# Fitting a helical minibinder to a FeoC domain protein

A surface that places lysine and arginine beside exposed hydrophobic side chains sets a binder an awkward task: it must cover the nonpolar patch without stranding the charges around it. The site here was of that kind, on a bacterial HTH-type transcriptional regulator containing a FeoC domain. All structures and binding outcomes below were computed, with no measurements behind them.

Target sequence: MTPSAVRDYLRERGSAPLSDVALHFDAGEDAVRAVLDLWVAKGRVRALTDGAGCSKAGTCGCTCKAEEIFEWIGERRLAG

Starting minibinder: SPMLRRIFRQLLEIVRTLRRNGADEREVAAGDRLVREAGDRRDGQRLAVRHLSRVADRAIASAQRRGDPDPTAALTEADDKLVHIGYLLN

Folding the sequences together gives this model.
């Protein structure tokens, strides 16, 4: 897994949860996040948190934590 | 180290790409000096990457304002190579 490969994957997909990227590259989420943060710092990617409506006291058997979503935004630096 | 020697050559090529595609000449020359002073040294190469990334960002913004797609694409690729090199130097 390299920064260029992660960039290419996300550019093609548009956006993806951190977990999907980690699964695709068969890599740990911390390692993937470190690479995605490089692209966030360059303004190629933005990080979003999808705060699902599940409470911390939820009664479902599903995972109800906020999802880290990363979205490809390209070279959008014109607002500067 | 063979990796650091390869990075040195890549940084010199990135300097040439920035110059060819309209980056500010004073900033490019400073970057070239940083790359050559660093040689194969990791700490010096980290400094050069930081400087060249800033130069590339400014050049991309300028090319986008002009509506020049070819320089913008070349500068973006050079900038993305700097991200990859920065990763390798960590």
């Amino acid at each position: 897994m390299t920064p260029s490969a992660v960039r290419d994957y996300l550019r093609e997909r548009g956006s993806a949860p951190l977990s999907d990227v980690a699964l695709h590259f068969d890599a740990g989420e911390d390692a993937v996040r470190a690479v995605l943060d490089l692209w966030v710092a360059k303004g190629r990617v933005r990080a979003l948190t999808d705060g699902a409506g599940c409470s911390k006291a939820g009664t479902c058997g599903c995972t109800c934590k906020a999802e880290e979503i990363f979205e490809w935004i390209g070279e959008r630096r014109l607002a500067g | 180290s063979p990796m650091l020697r390869r990075i040195f050559r890549q940084l010199l090529e990135i300097v040439r790409t920035l110059r060819r595609n309209g980056a500010d000449e004073r900033e490019v020359a400073a970057g070239d000096r940083l790359v050559r002073e660093a040689g194969d040294r990791r700490d010096g190469q980290r400094l050069a990457v930081r400087h060249l990334s800033r130069v590339a960002d400014r050049a991309i913004a300028s090319a986008q304002r002009r509506g020049d797609p070819d320089p913008t694409a070349a500068l973006t690729e050079a900038d993305d190579k700097l991200v990859h090199i920065g990763y390798l130097l960590n």

The 90-residue binder met the target through helices 3 and 4. Each variant was made from the working design, meaning the best one so far. Substituted residues always belong to the binder, and the partners they touch to the target.

## H84Q

H84, on helix 4, rested against the target's T2. Glutamine was predicted to improve binding and entered the working design. It hydrogen-bonded to both the side chain and backbone of S4, suggesting that a flexible amide suited this polar spot. Elsewhere, binder S53 gained a hydrogen bond to target K42, and binder Y87 lost contact with target L38.

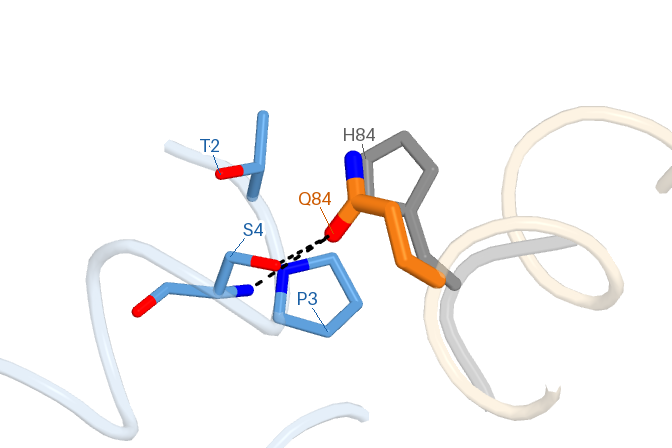
H84Q beside T2, P3 and S4, with the old side chain gray, the new one orange and target residues blue. Here and below, any dashes link polar atoms that lie close in one sampled model; some don't hold up in repeat predictions, and the text doesn't count them.

## Q84R

Arginine replaced the glutamine that bonded to S4. The variant came out far behind in the prediction. No reliable complex emerged; perhaps the long cation fitted poorly near the target's R7.

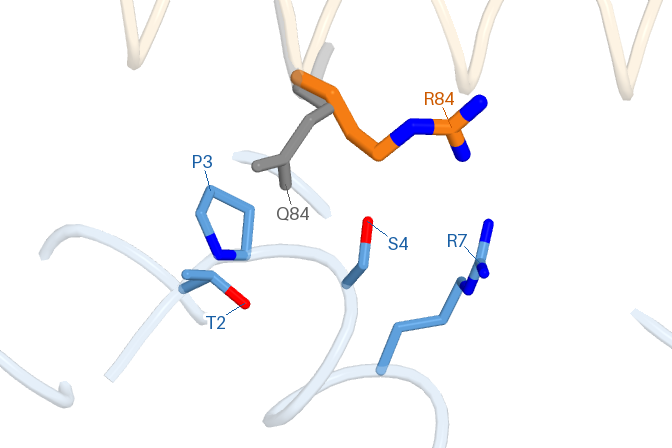
Q84R with target T2, P3, S4 and R7.

## Y87T

Y87, a turn further along helix 4, lay against P3 and V35. Threonine here was expected to make a much weaker binder. Its placement on the target was uncertain, but so short a side chain probably could not cover the nonpolar patch.

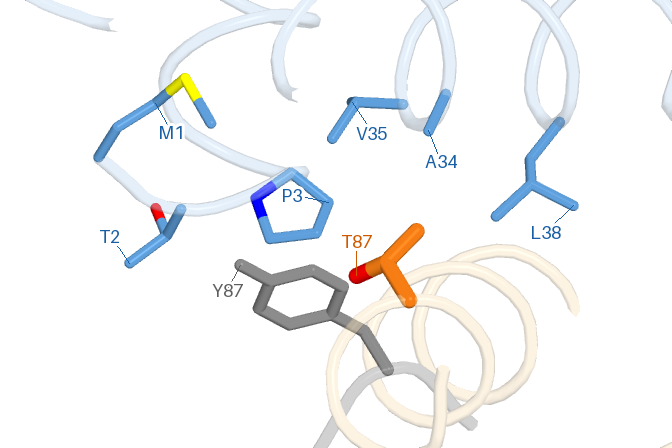
Y87T near target P3, V35 and L38.

## Q64N and Q84R

This variant shortened Q64 on helix 3, which only grazed E75 and R76, and again exchanged the S4-bonding glutamine for arginine. Predicted binding was severely impaired, with no dependable docking geometry. Q84R had done as much alone, so the asparagine could not be judged.

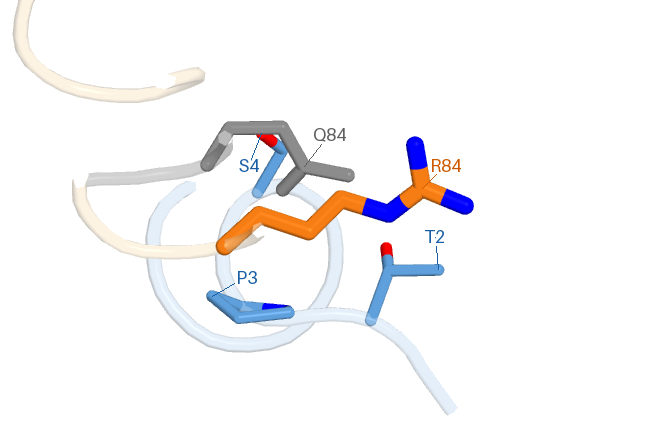
Q84R alongside target T2, P3 and S4.

## Y87M

Methionine took the place of the tyrosine covering P3 and V35. The prediction put it well behind, and the binder's position was unresolved. Hydrophobicity alone seemed insufficient; taken with threonine, this suggested a need for a broad, rigid ring.

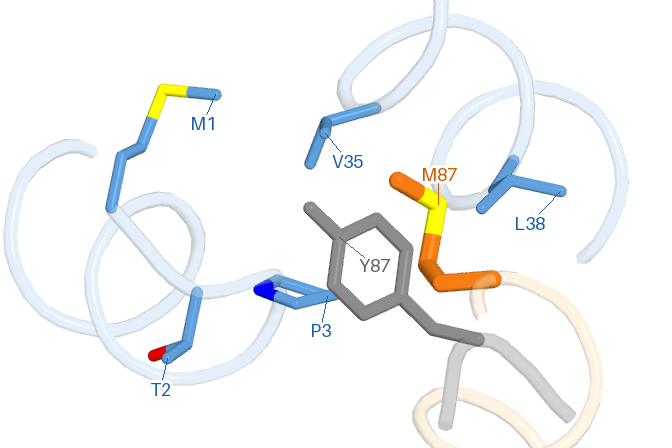
Y87M with target P3, V35 and L38.

## D80Q, V83A and Q84K

Three helix 4 residues changed together. D80 had formed salt bridges with R7 and R44 and touched W39, V83 had nestled against L38, W39 and K42, and Q84 had bonded to S4. A far weaker binder was expected, and no trustworthy complex resulted. Lost charge pairing, reduced packing or the added cation could each have been responsible.

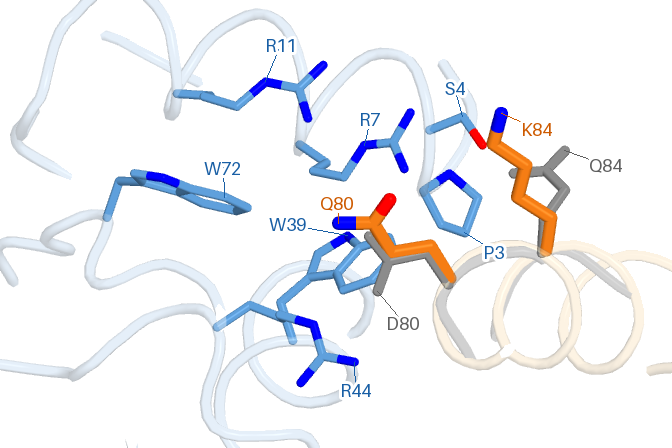
Q84K and D80Q, superimposed on the earlier design's pose, near target S4, R7, W39 and R44.

## D68A and Y87W

D68, in a loop without a persistent target partner, became alanine, while the tyrosine over P3 and V35 became tryptophan. The pair came out ahead in the prediction, and both were kept. W87 lay against T2, P3 and L38, whereas A68 stayed unengaged. The larger aromatic face was the likelier cause, although neither substitution was tried alone.

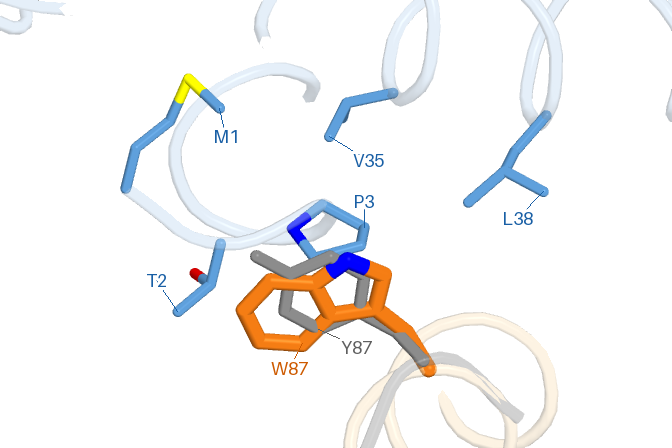
Y87W among target T2, P3, V35 and L38.

## R65A, Q84F and W87L

R65 on helix 3 had no regular partner, Q84 bonded to S4, and W87 covered T2, P3 and L38. Replacing all three was predicted to impair binding greatly. The complex was poorly defined, plausibly because both the hydrogen-bonding amide and the indole were gone.

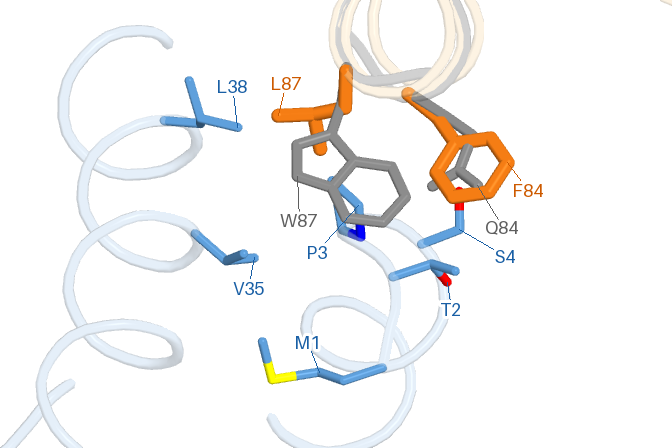
W87L and Q84F, overlaid on the earlier design's pose, with target T2, P3, S4 and L38.

## Q10E, Q64R and T76M

Q10 on helix 1 made no lasting contact, Q64 brushed E75 and R77, and T76 on helix 4 leaned on R44 and E75. Predicted binding was essentially unchanged by the substitutions, so the working design stood. R64 made a backbone hydrogen bond to R77, and M76 retained only R44. Small gains and losses may have cancelled.

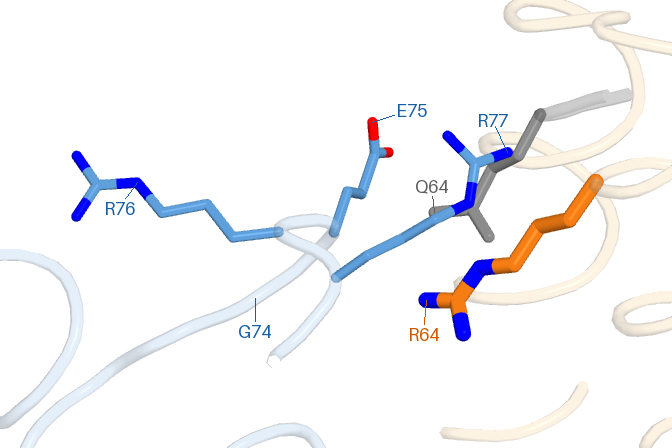
Q64R beside target G74, E75, R76 and R77.

## V83A

The valine seated against L38, W39 and K42 was trimmed to alanine, this time alone. The variant fell far behind in the prediction and could not be placed reliably. Valine's branched methyl groups probably supplied important packing at the centre of the interface.

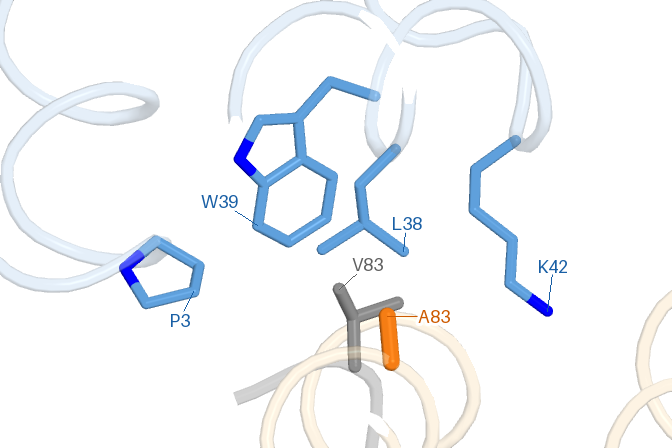
V83A facing target P3, L38, W39 and K42.

## F8H, D32E and D57E

F8 on helix 1 and D32 on helix 2 had no consistent target contacts, while D57 on helix 3 paired with K42. The triple variant was expected to be a stronger binder and became the working design. E57 kept the salt bridge, and H8 and E32 acquired no partners. Glutamate's extra reach may have helped, but the unchanged contacts did not explain the gain.

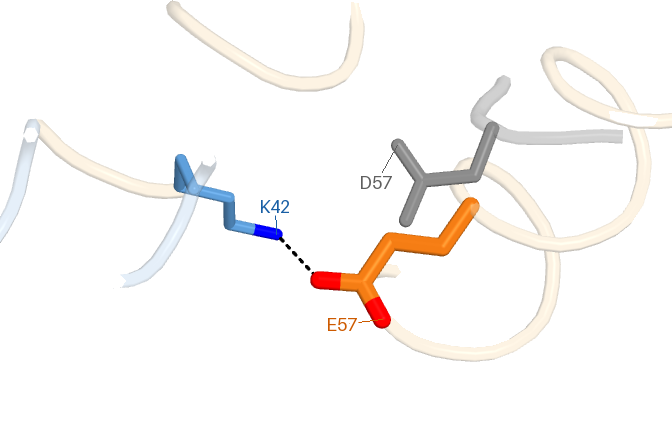
D57E opposite target K42.

## P69L and D79N

P69, at the start of helix 4, had no stable partner, whereas D79 lay against K42 and formed salt bridges with it and R44. Leucine and asparagine together sharply impaired predicted binding, leaving no convincing arrangement of the chains. Removing a charge between two cations was the obvious suspect, though losing the proline might also have disturbed the helix.

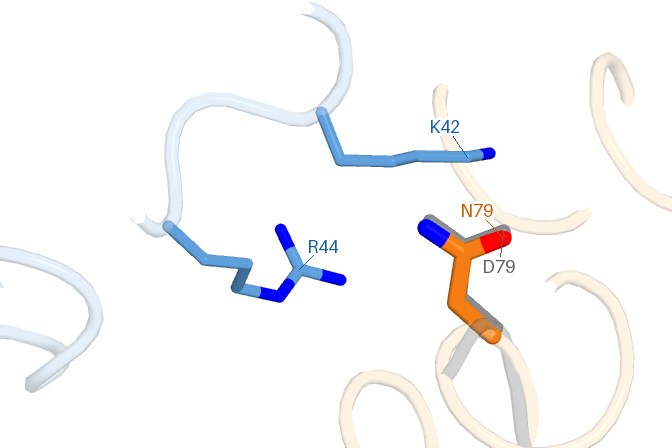
D79N, placed on the earlier design's pose, with target K42 and R44.

## Q64L

Q64, by now without a sustained target contact, became leucine. This substitution was predicted to improve binding and was carried forward. L64 settled against E75, L78 and A79, while binder I60 picked up target L78 and binder W87 renewed its contact with target L38. Leucine apparently built a small hydrophobic cluster with the target's C-terminal helix, which polar glutamine had left unused.

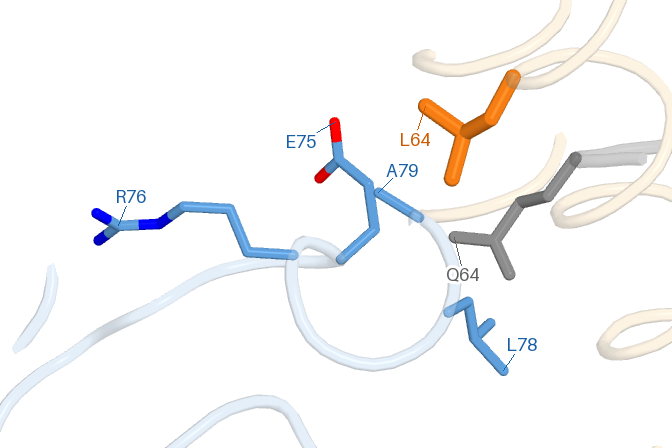
Q64L near target E75, R76, L78 and A79.

## T76M, E77D and Q84D

Along helix 4, T76 touched R44, E77 formed a salt bridge with R7, and Q84 bonded to S4. With all three substituted, the design was expected to bind much more weakly. D84 still bonded to S4 and M76 touched R44 and E75, but D77 lost R7. Binder V83 and W87 gained packing, while binder I60, L64 and T72 lost contacts near the target's C-terminus. The shorter acid at 77 may have fallen out of reach, though its effect was not isolated.

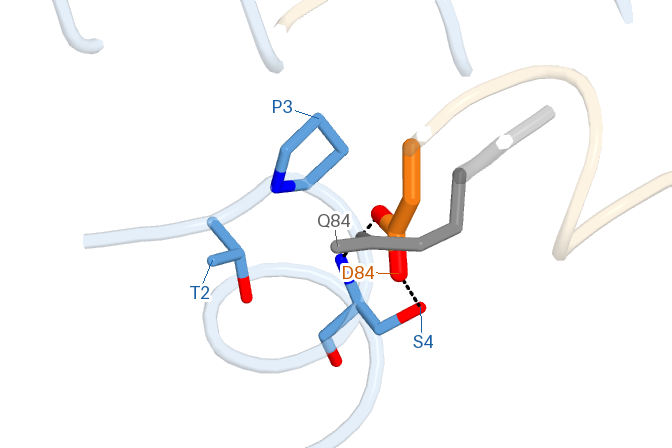
Q84D next to target T2, P3 and S4.

## S53D and D80P

S53 on helix 3 hydrogen-bonded to K42, and D80 bridged R7 and R44 while resting on W39. Their replacements came out far behind in the prediction, without a credible bound structure. Proline removed the charge and probably distorted helix 4; the aspartate's share was unknown.

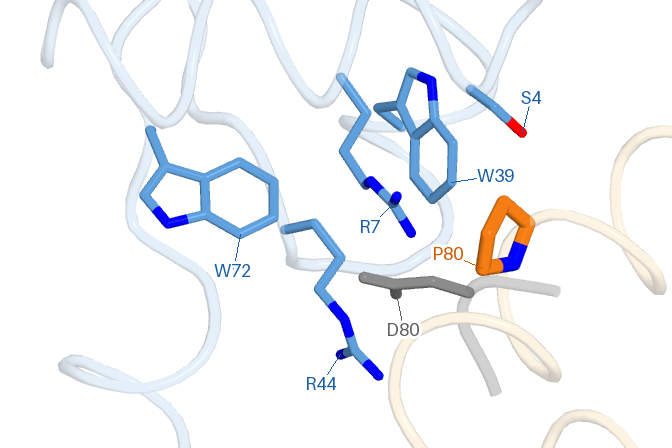
D80P with target R7, W39 and R44.

## L64I, T72Y and E77D

L64 sat against E75, L78 and A79, T72 on helix 4 touched E75, and E77 paired with R7. Substituting them gave a much weaker predicted binder. I64 touched only R77, Y72 reached L78 and bonded to the G74 backbone, and D77 again lost R7. Binder S53 and I60 also let go of target K42 and L78, respectively. Either the disrupted cluster or the missing salt bridge could have accounted for the drop.

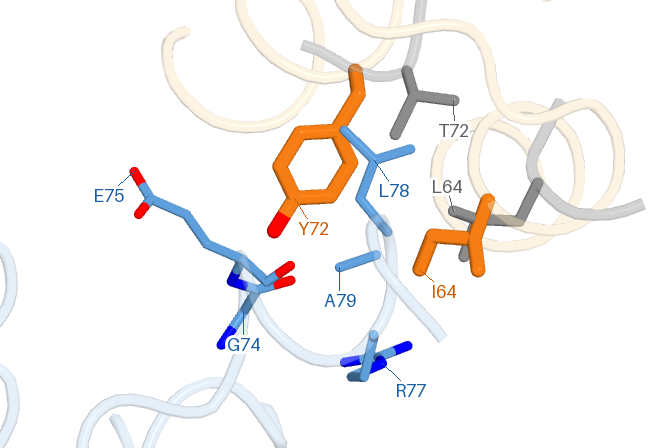
L64I and T72Y among target G74, E75, R77, L78 and A79.

## The final design and what the target wants

The best design carried F8H, D32E, D57E, Q64L, D68A, H84Q and Y87W. It came out far ahead of the start in the prediction, with a confidently modelled interface.

Final sequence: SPMLRRIHRQLLEIVRTLRRNGADEREVAAGERLVREAGDRRDGQRLAVRHLSRVAERAIASALRRGAPDPTAALTEADDKLVQIGWLLN

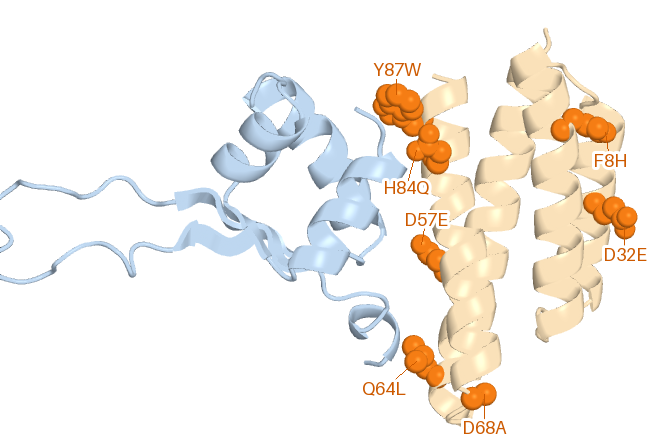
The final complex, with the target pale blue, the binder pale orange and side chains that differ from the start as orange spheres.

The predictions favored an interface carried mainly by binder helix 4: valine at 83 against target W39 and K42, glutamine at 84 bonding to target S4, and a large aromatic at 87 over target T2, P3 and L38. Acids met the target's basic residues, with binder E77 and D80 engaging R7, D79 and D80 engaging R44, and E57 and D79 engaging K42. On helix 3, leucine at 64, supported by I60, added nonpolar packing around target L78.

The clearest things to avoid were alanine at 83, arginine at 84, and threonine or methionine at 87. Predicted binding also suffered whenever the acid at 79 or 80 was removed or the one at 77 shortened, although those changes always came with other substitutions.